Designing a minibinder against a YdhG-like domain

The site on this YdhG-like domain-containing protein from Anaerorhabdus furcosa poses a problem of mixed chemistry. Its strands and loops place aromatic and aliphatic side chains among lysines and small polar groups, so a binder has to cover hydrophobic surface while leaving polar atoms with partners.

Target sequence: MHTVDHYLESLKGIRKNRLEEVVDYIRTKYPHVEESCSLSPKWNYPTFKTGDNYVALASVKNYISIHFGRYGATKIIGERNPKIQTKVGCVNIKDKDEWPIEDIQKAIDFTLR

Starting binder, a helical protein of 72 residues: SKTVRLAIAALLRALSPEELRNMSRSNLQIAVFMAFMKLEEQGYEIFYTEEIVEEVMRELREYVERVARESQ

A model of the two together, with the target as the first chain:
């Protein structure tokens, strides 16, 4: 069974620390959101949902990817962090990138509020 | 478009039509974004807009519904 905690336990170092910080923020501020880690048998990524909106987290080879169900959320991060790759639905943050936790939290608030 | 077709192909390699048909809208959107992420890991240069994401979801829904009808 794949849970968010199990996913985090599989991580190490900066990837674990960064994703734990995000998960702790969501759990503290939005304790009512539905969390899961089993989109399908093959894709097991932490996901936090309220209605049709969500935040999903992935640690992949080259970066952490944070996905936002509400369009516009990634602009909140990208406007102040031009070196971070931003797309219409996600931001991709490399280990060398500065970690913009305050702007990430604002994007989460925009999405889950 | 080419981006839409690539995304649909990636999704169908990873997920069965039945799995996709049973997804909520939000889970389907997550799957679309994960497909784009997987394509980029494979070396594709993918540019997509909100419109492209919505088109992938719409075409994928139509495909999986057609498959379900043909299996009756």
């Amino acid at each position: 069974m794949h849970t968010v905690d199990h996913y985090l336990e599989s991580l190490k170092g900066i990837r674990k620390n960064r994703l734990e910080e995000v998960v702790d923020y969501i759990r503290t501020k939005y304790p009512h959101v539905e969390e899961s880690c089993s989109l399908s048998p093959k894709w097991n990524y932490p996901t936090f949902k309220t209605g049709d909106n969500y935040v999903a987290l992935a640690s992949v080879k080259n970066y952490i990817s944070i996905h936002f169900g509400r369009y516009g959320a990634t602009k909140i991060i990208g406007e102040r962090n031009p070196k971070i790759q931003t797309k219409v639905g996600c931001v991709n943050i490399k280990d060398k990138d500065e970690w913009p936790i305050e702007d990430i939290q604002k994007a989460i608030d925009f999405t889950l509020r | 478009s080419k981006t839409v077709r690539l995304a649909i192909a990636a999704l169908l390699r990873a997920l069965s039509p039945e799995e996709l048909r049973n997804m909520s809208r939000s889970n389907l959107q997550i799957a679309v974004f994960m497909a784009f992420m997987k394509l980029e890991e494979q070396g594709y240069e993918i540019f997509y807009t909100e419109e492209i994401v919505e088109e992938v979801m719409r075409e994928l829904r139509e495909y999986v519904e057609r498959v379900a009808r043909e299996s009756q």

All structures and outcomes here are computed predictions, judged at the interface, and none has been measured. Each variant is made from the best design so far, called the parent, and is compared with it. Changes are always in the binder, and target residues are marked as such.

The first variant is S26Y/A31F/E41Y, all in helix 3. S26 hydrogen-bonds to target K49 and lies against target D52 and Y54, A31 rests on target W43, and E41 only grazes the target. The calculation disfavors the variant. It yields no reliable placement of the binder, perhaps because aromatic rings do not fit where small residues sat close to the target.

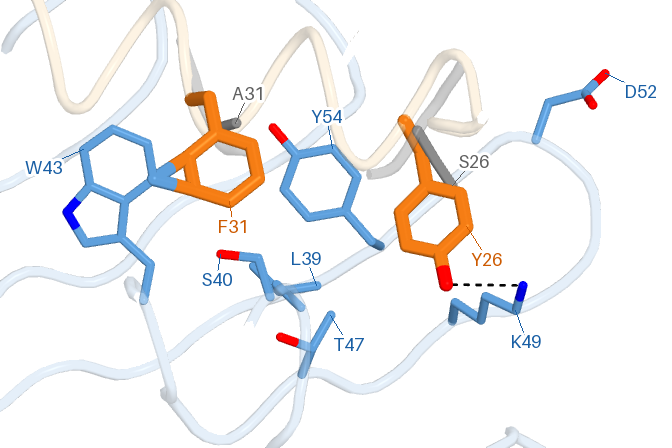
S26Y and A31F near target W43, K49, D52 and Y54, with old side chains gray, new ones orange and target residues blue. Throughout, dashed lines are the polar contacts of just the one model drawn; the description keeps to bonds found in a majority of the models.

Q29R/M34I/M37Q alters the same helix. Q29 hydrogen-bonds to target Y54 and Y71, M34 covers target W43, Y45 and H67, and M37 touches target A58 and V60. The modelled interaction is about as strong as before, and the parent stays. R29 reaches target G69 and Y71, I34 gives up target H67, and Q37 hydrogen-bonds to target S65. Gains and losses may cancel.

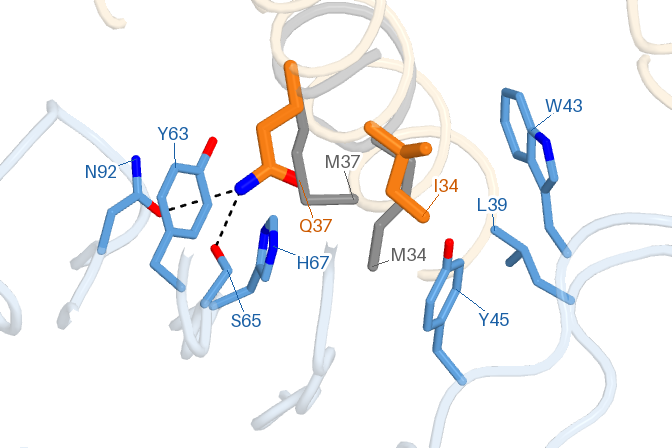
M37Q and M34I with target W43, Y45, Y63, S65 and H67.

N27T/E40Q/E50Q changes three polar residues. N27 touches target L39 and hydrogen-bonds to target K49, E40 forms a salt bridge with target K87, and E50, in helix 4, lies against target Y71 and V88. This variant is inferior by the score. Q50 stays on target Y71, but T27 and Q40 hardly reach the target, so the lost lysine contacts are a plausible cost.

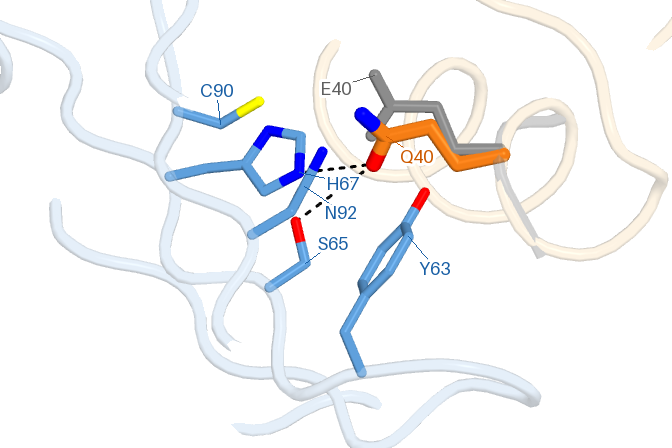
E40Q, with the old binder laid onto the new pose, near target Y63, C90 and N92.

M37N replaces the helix 3 methionine that touches target A58 and V60 with a short amide. The modelled interaction gets much stronger, and this variant becomes the parent. N37 hydrogen-bonds to target N92. Elsewhere, binder E19 gains a salt bridge with target K42, and binder N27 bonds to the backbone of target L39. An amide probably suits this polar patch of strand better than methionine. The longer glutamine brought no net gain, though its companion changes blur the comparison.

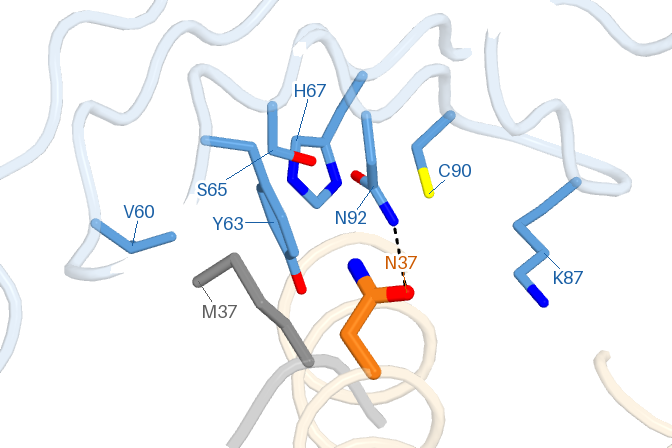
M37N among target V60, Y63, S65, H67 and N92.

V53M lengthens a helix 4 residue that only brushes target Y71. It is expected to reduce affinity sharply. M53 is just as marginal to the interface, so its own contacts do not explain the result. The effect may be indirect, since binder N37 loses its bond to target N92.

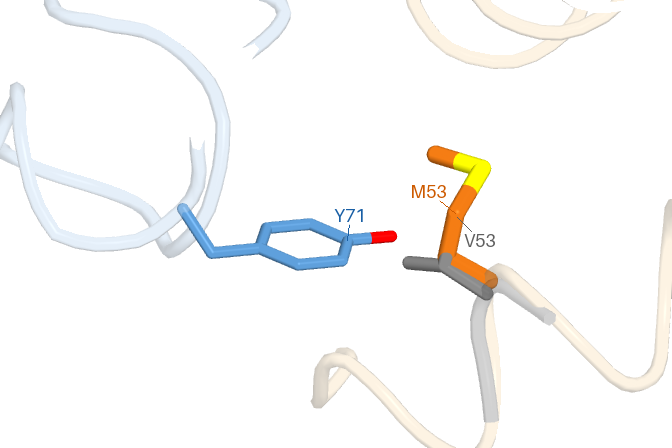
V53M beside target Y71.

In L15N/M23W/F33W, loop residue L15 starts out against target W43, loop residue M23 scarcely meets target L39 and S40, and F33 in helix 3 covers target H67 and G89. The variant is far inferior by the score. N15 bonds to target S40, W23 settles on target L39 and S40, and W33 extends to target V88. Binder A14 and E19, however, lose their hold on target K42. The added bulk may shift the binder out of a better fit.

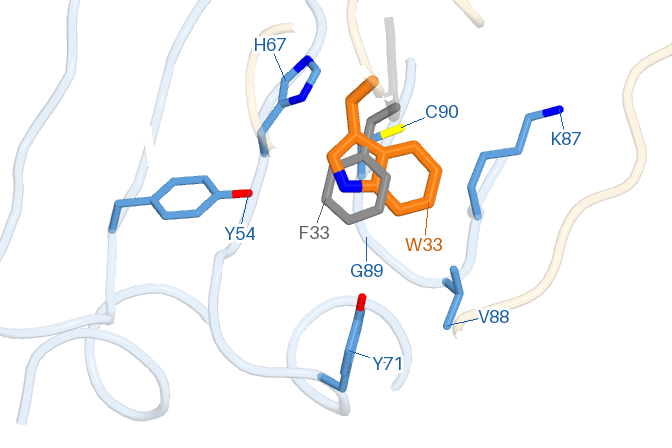
F33W with target H67, V88 and G89.

M23Y/E40Q/Y48K involves the marginal M23, the E40 salt bridge to target K87, and loop residue Y48, which leans on target V88. The calculation strongly disfavors it and finds no dependable binding arrangement. Removing an acid and adding a lysine near target K87 could be electrostatically costly, but the three changes cannot be separated.

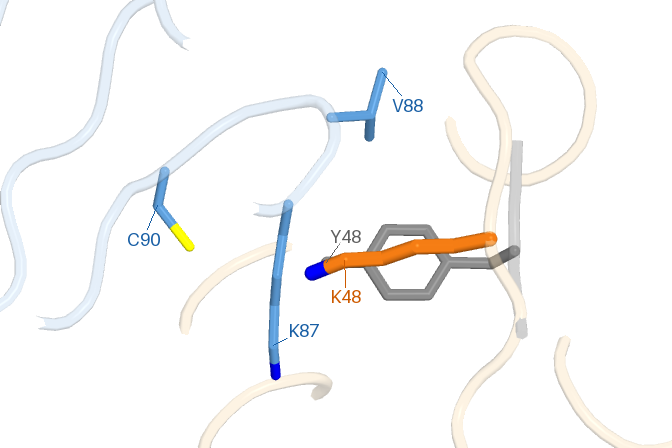
Y48K near target K87, V88 and C90.

S26G/Q29F/M34L acts along helix 3, where S26 touches target Y54, Q29 bonds to target Y54 and Y71, and M34 covers target W43 and Y45. Predicted affinity falls steeply, and the binder's position is too uncertain to read contacts from. Glycine may loosen the helix, or the rigid phenylalanine may fit poorly beside the tyrosines.

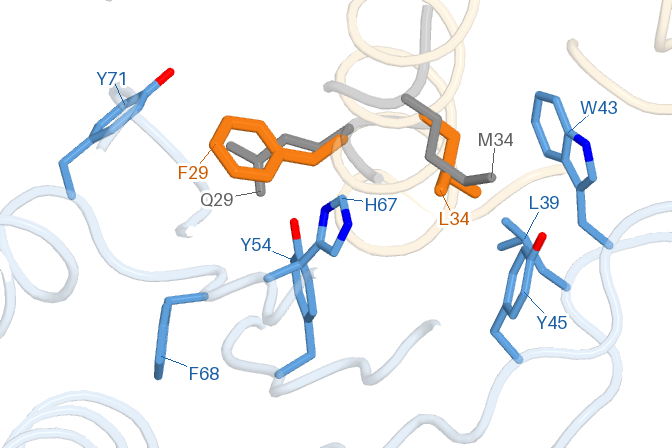
M34L and Q29F with target W43, Y45, Y54 and Y71.

E19R/Q29N reverses the helix 2 charge that pairs with target K42 and shortens the glutamine bonded to target Y54 and Y71. The modelled interaction becomes much weaker. R19 turns to the backbone of target S38 and L39, while N29 keeps only a contact with target Y54. Position 29 may need more reach than asparagine has, and an arginine near target K42 may add to the cost.

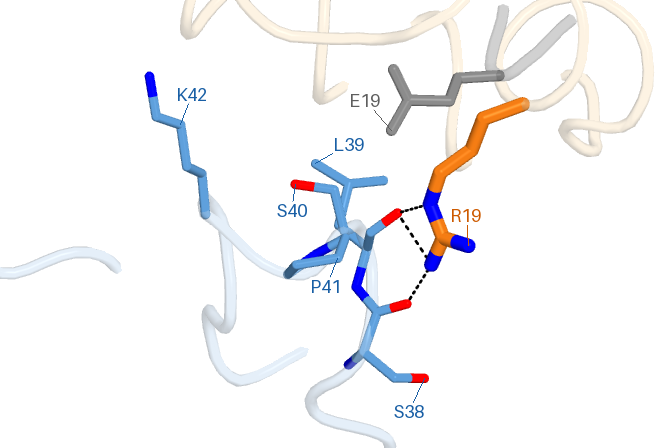
E19R beside target S38, L39, S40 and K42.

E19D/Y48K shortens the acid paired with target K42 and replaces the tyrosine on target V88. By the score, the result is far inferior. D19 falls short of a salt bridge, and K48 sits against target K87, placing two positive charges together. That repulsion would fit both variants carrying Y48K, although neither tests it alone.

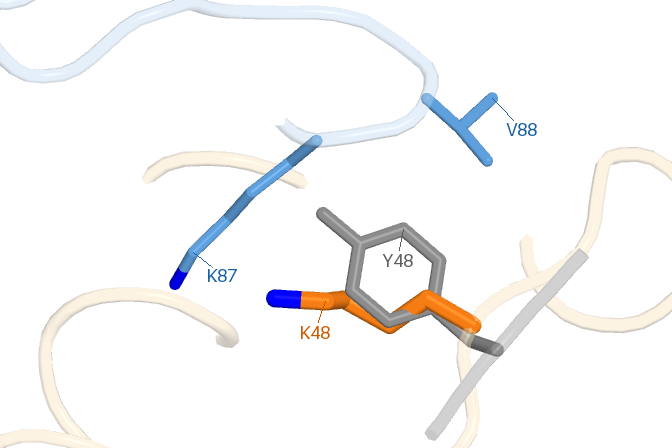
Y48K with target K87 and V88.

F33Q/E41Y/T49W changes F33, which covers target H67 and G89, E41, which in this parent hydrogen-bonds to target Y63, and T49, a loop residue only just in reach of target V88. The calculation disfavors it by a wide margin. No trustworthy complex emerges, so the cause is unclear, though the earlier variant with E41Y also lacked one.

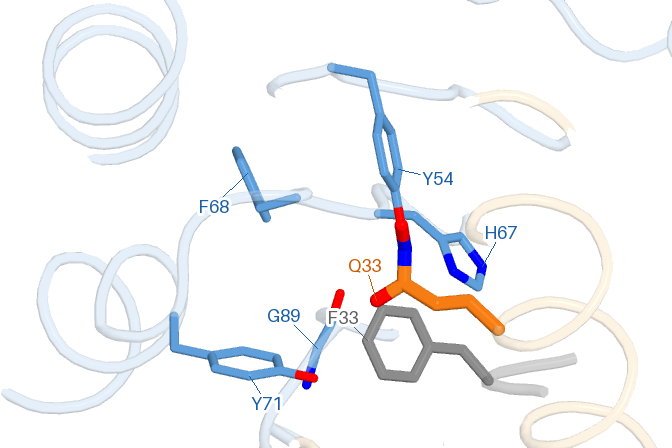
F33Q near target Y54, H67 and G89.

In S24Q/F33W/E50Q, loop residue S24 begins at the fringe of target K49, F33 on target H67 and G89, and E50 on target Y71 and V88. A large reduction in affinity is expected. Q24 gains a hydrogen bond to target K49 and W33 spreads onto target V88, but Q50 lets go of target Y71. As in the other F33W variant, the bonds to target K42 disappear, hinting that tryptophan displaces the binder.

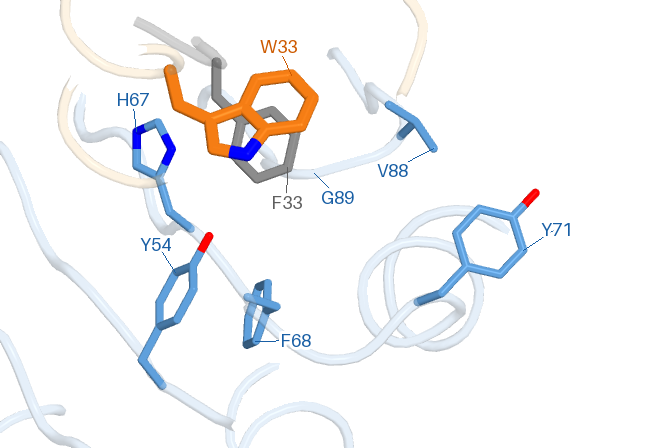
F33W with target H67, Y71, V88 and G89.

N27L puts a hydrocarbon of similar size in place of the helix 3 amide that bonds to target K49 and the backbone of target L39. The score is essentially unchanged, and the parent is kept. L27 makes neither hydrogen bond but still lies against target L39. Those bonds apparently add little, or hydrophobic contact makes up for them.

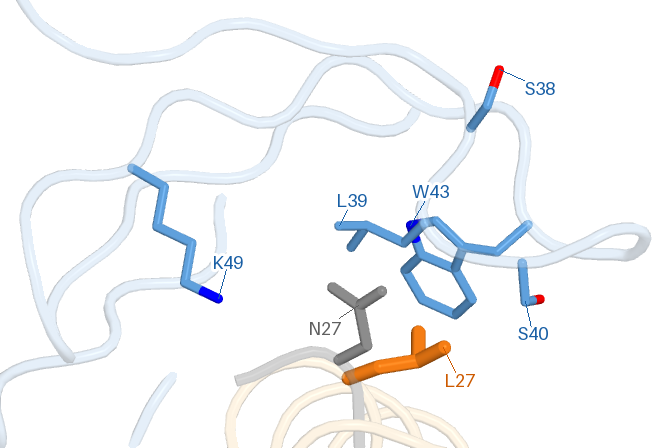
N27L between target L39 and K49.

L15V/N27D/K38E changes L15 on target W43, N27 with its bonds to target L39 and K49, and K38, a helix 3 residue with no consistent partner in this parent. The calculation has no real preference, so the parent stays. D27 forms a salt bridge with target K49, and E38 pairs with target K42 and bonds to target W43. These gains may be offset as V15 withdraws from target W43 and binder E19 loses target K42.

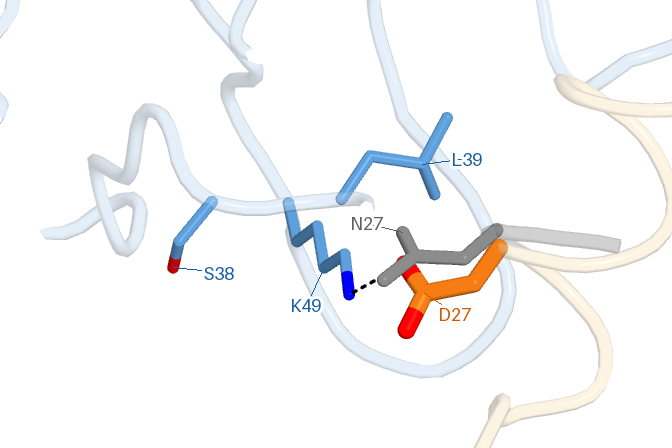
N27D with target S38, L39 and K49.

F33K/E40L replaces the ring over target H67 and G89 and the acid paired with target K87. The modelled interaction gets weaker. K33 bonds to the backbone of target G69, and L40 keeps contact and a backbone hydrogen bond with target K87 but cannot pair with its charge. Every variant lacking E40 has lost ground, which suggests that the salt bridge matters, though other changes were always present.

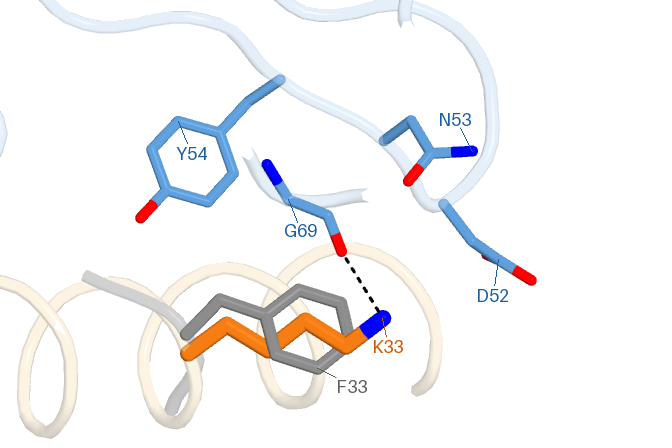
F33K, with the old binder laid onto the new pose, near target Y54 and G69.

Q29M/K38E replaces the glutamine bonded to target Y54 and Y71 and reverses the charge of the unpartnered K38. The calculation favors this variant, and it becomes the parent. M29 lies across target Y54, G69 and Y71, while E38 only skims target W43. A long, flexible side chain seems to suit the tyrosines, consistent with arginine being tolerated at 29 while the asparagine and phenylalanine variants fared badly. E38 may also help by removing positive charge near target K42, so neither change can take sole credit.

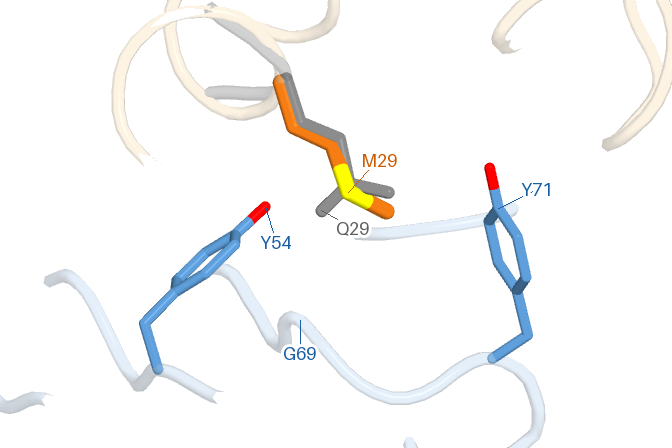
Q29M with target Y54, G69 and Y71.

S26G removes a small helix 3 side chain. The serine now touches target K49 and Y54 and hydrogen-bonds to the backbone of target D52. On its own, the change is expected to reduce affinity greatly. G26 makes almost no contact with target D52 or Y54, and glycine also tends to destabilize helices. Together with the earlier glycine and tyrosine variants, this suggests a snug polar niche that serine fills well.

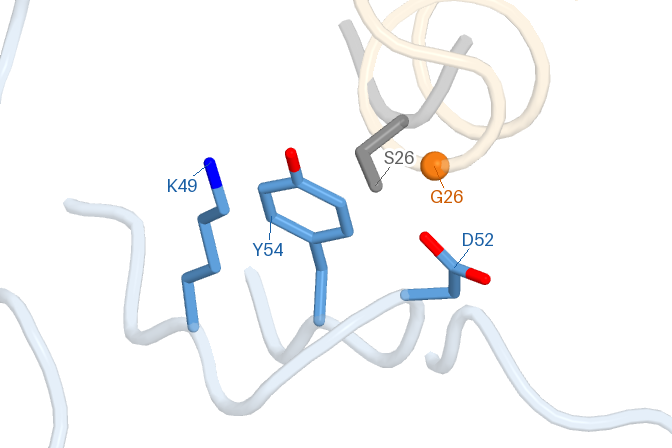
S26G beside target K49, D52 and Y54.

E50F puts an aromatic ring in place of the helix 4 glutamate lying on target Y71 and V88. It is inferior by the score. F50 touches the same residues, but binder M29 loses its contact with target Y71 and binder E54 loses its hydrogen bond to it. The ring may disturb these neighbors. Since both E50Q variants also lost ground, the negative charge may be useful as well.

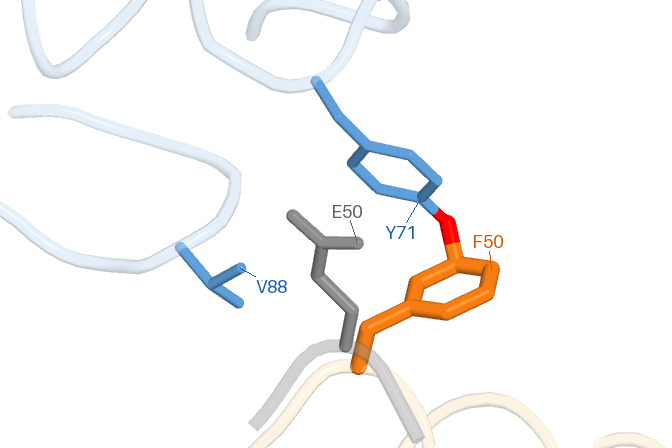
E50F with target Y71 and V88.

I30L/F33S/E41D lies entirely in helix 3. I30 touches target L39, Y54 and A56, F33 now rests on target V88 and G89, and E41 bonds to target N62 and leans on target Y63. The modelled interaction gets stronger, and all three changes are kept. L30 retains the isoleucine's partners and adds target H67 and a backbone hydrogen bond with target Y54. S33 hydrogen-bonds to target H67, and D41 to target Y63. The small serine may let the helix settle closer, which the larger tryptophan, glutamine and lysine would not, but no variant isolates it.

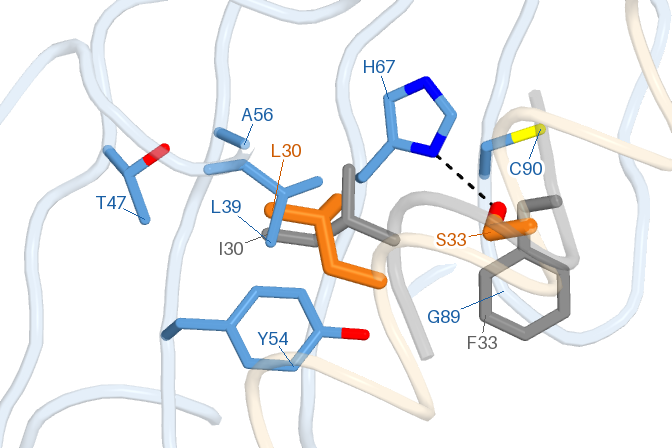
I30L and F33S with target L39, Y54, A56, H67 and G89.

That variant is the best design overall, carrying Q29M/I30L/F33S/M37N/K38E/E41D. It is far superior to the start by the score, and its interface is predicted with confidence.

Final binder: SKTVRLAIAALLRALSPEELRNMSRSNLMLAVSMAFNELEDQGYEIFYTEEIVEEVMRELREYVERVARESQ

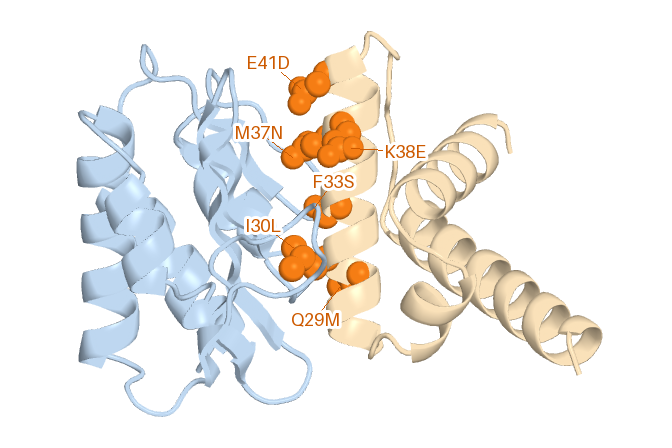
The whole final complex, with the target pale blue, the binder pale orange and side chains that differ from the start as orange spheres.

The predictions favor a binder whose helix 3 carries the interface, with hydrophobic and polar side chains matched to separate patches. Flexible or aliphatic residues suit the hydrophobic part: M29 on target Y54, L30 among target L39, Y54, A56 and H67, and M34 on target W43 and Y45. Binder L11, A14 and A31 also cover target W43. The polar spots favor short hydrogen-bonding residues. The clearest evidence is for N37, which meets target S65 and N92 in the final model, and S26, by target K49 and D52. S33 at target H67 and D41 at target Y63 are supported only as part of a group. Position 27 is more permissive, accepting leucine as well as asparagine.

Around the edge, the calculation appears to prefer acids facing the target's lysines, with E38 at target K42 and E40 at target K87, and it favors keeping E50 beside target Y71 and V88. The changes to avoid on this evidence are glycine at 26, phenylalanine at 50 and methionine at 53. Less certainly, the predictions also argue against lysine at 48, a short or rigid residue at 29, and bulky aromatics added along the contact face.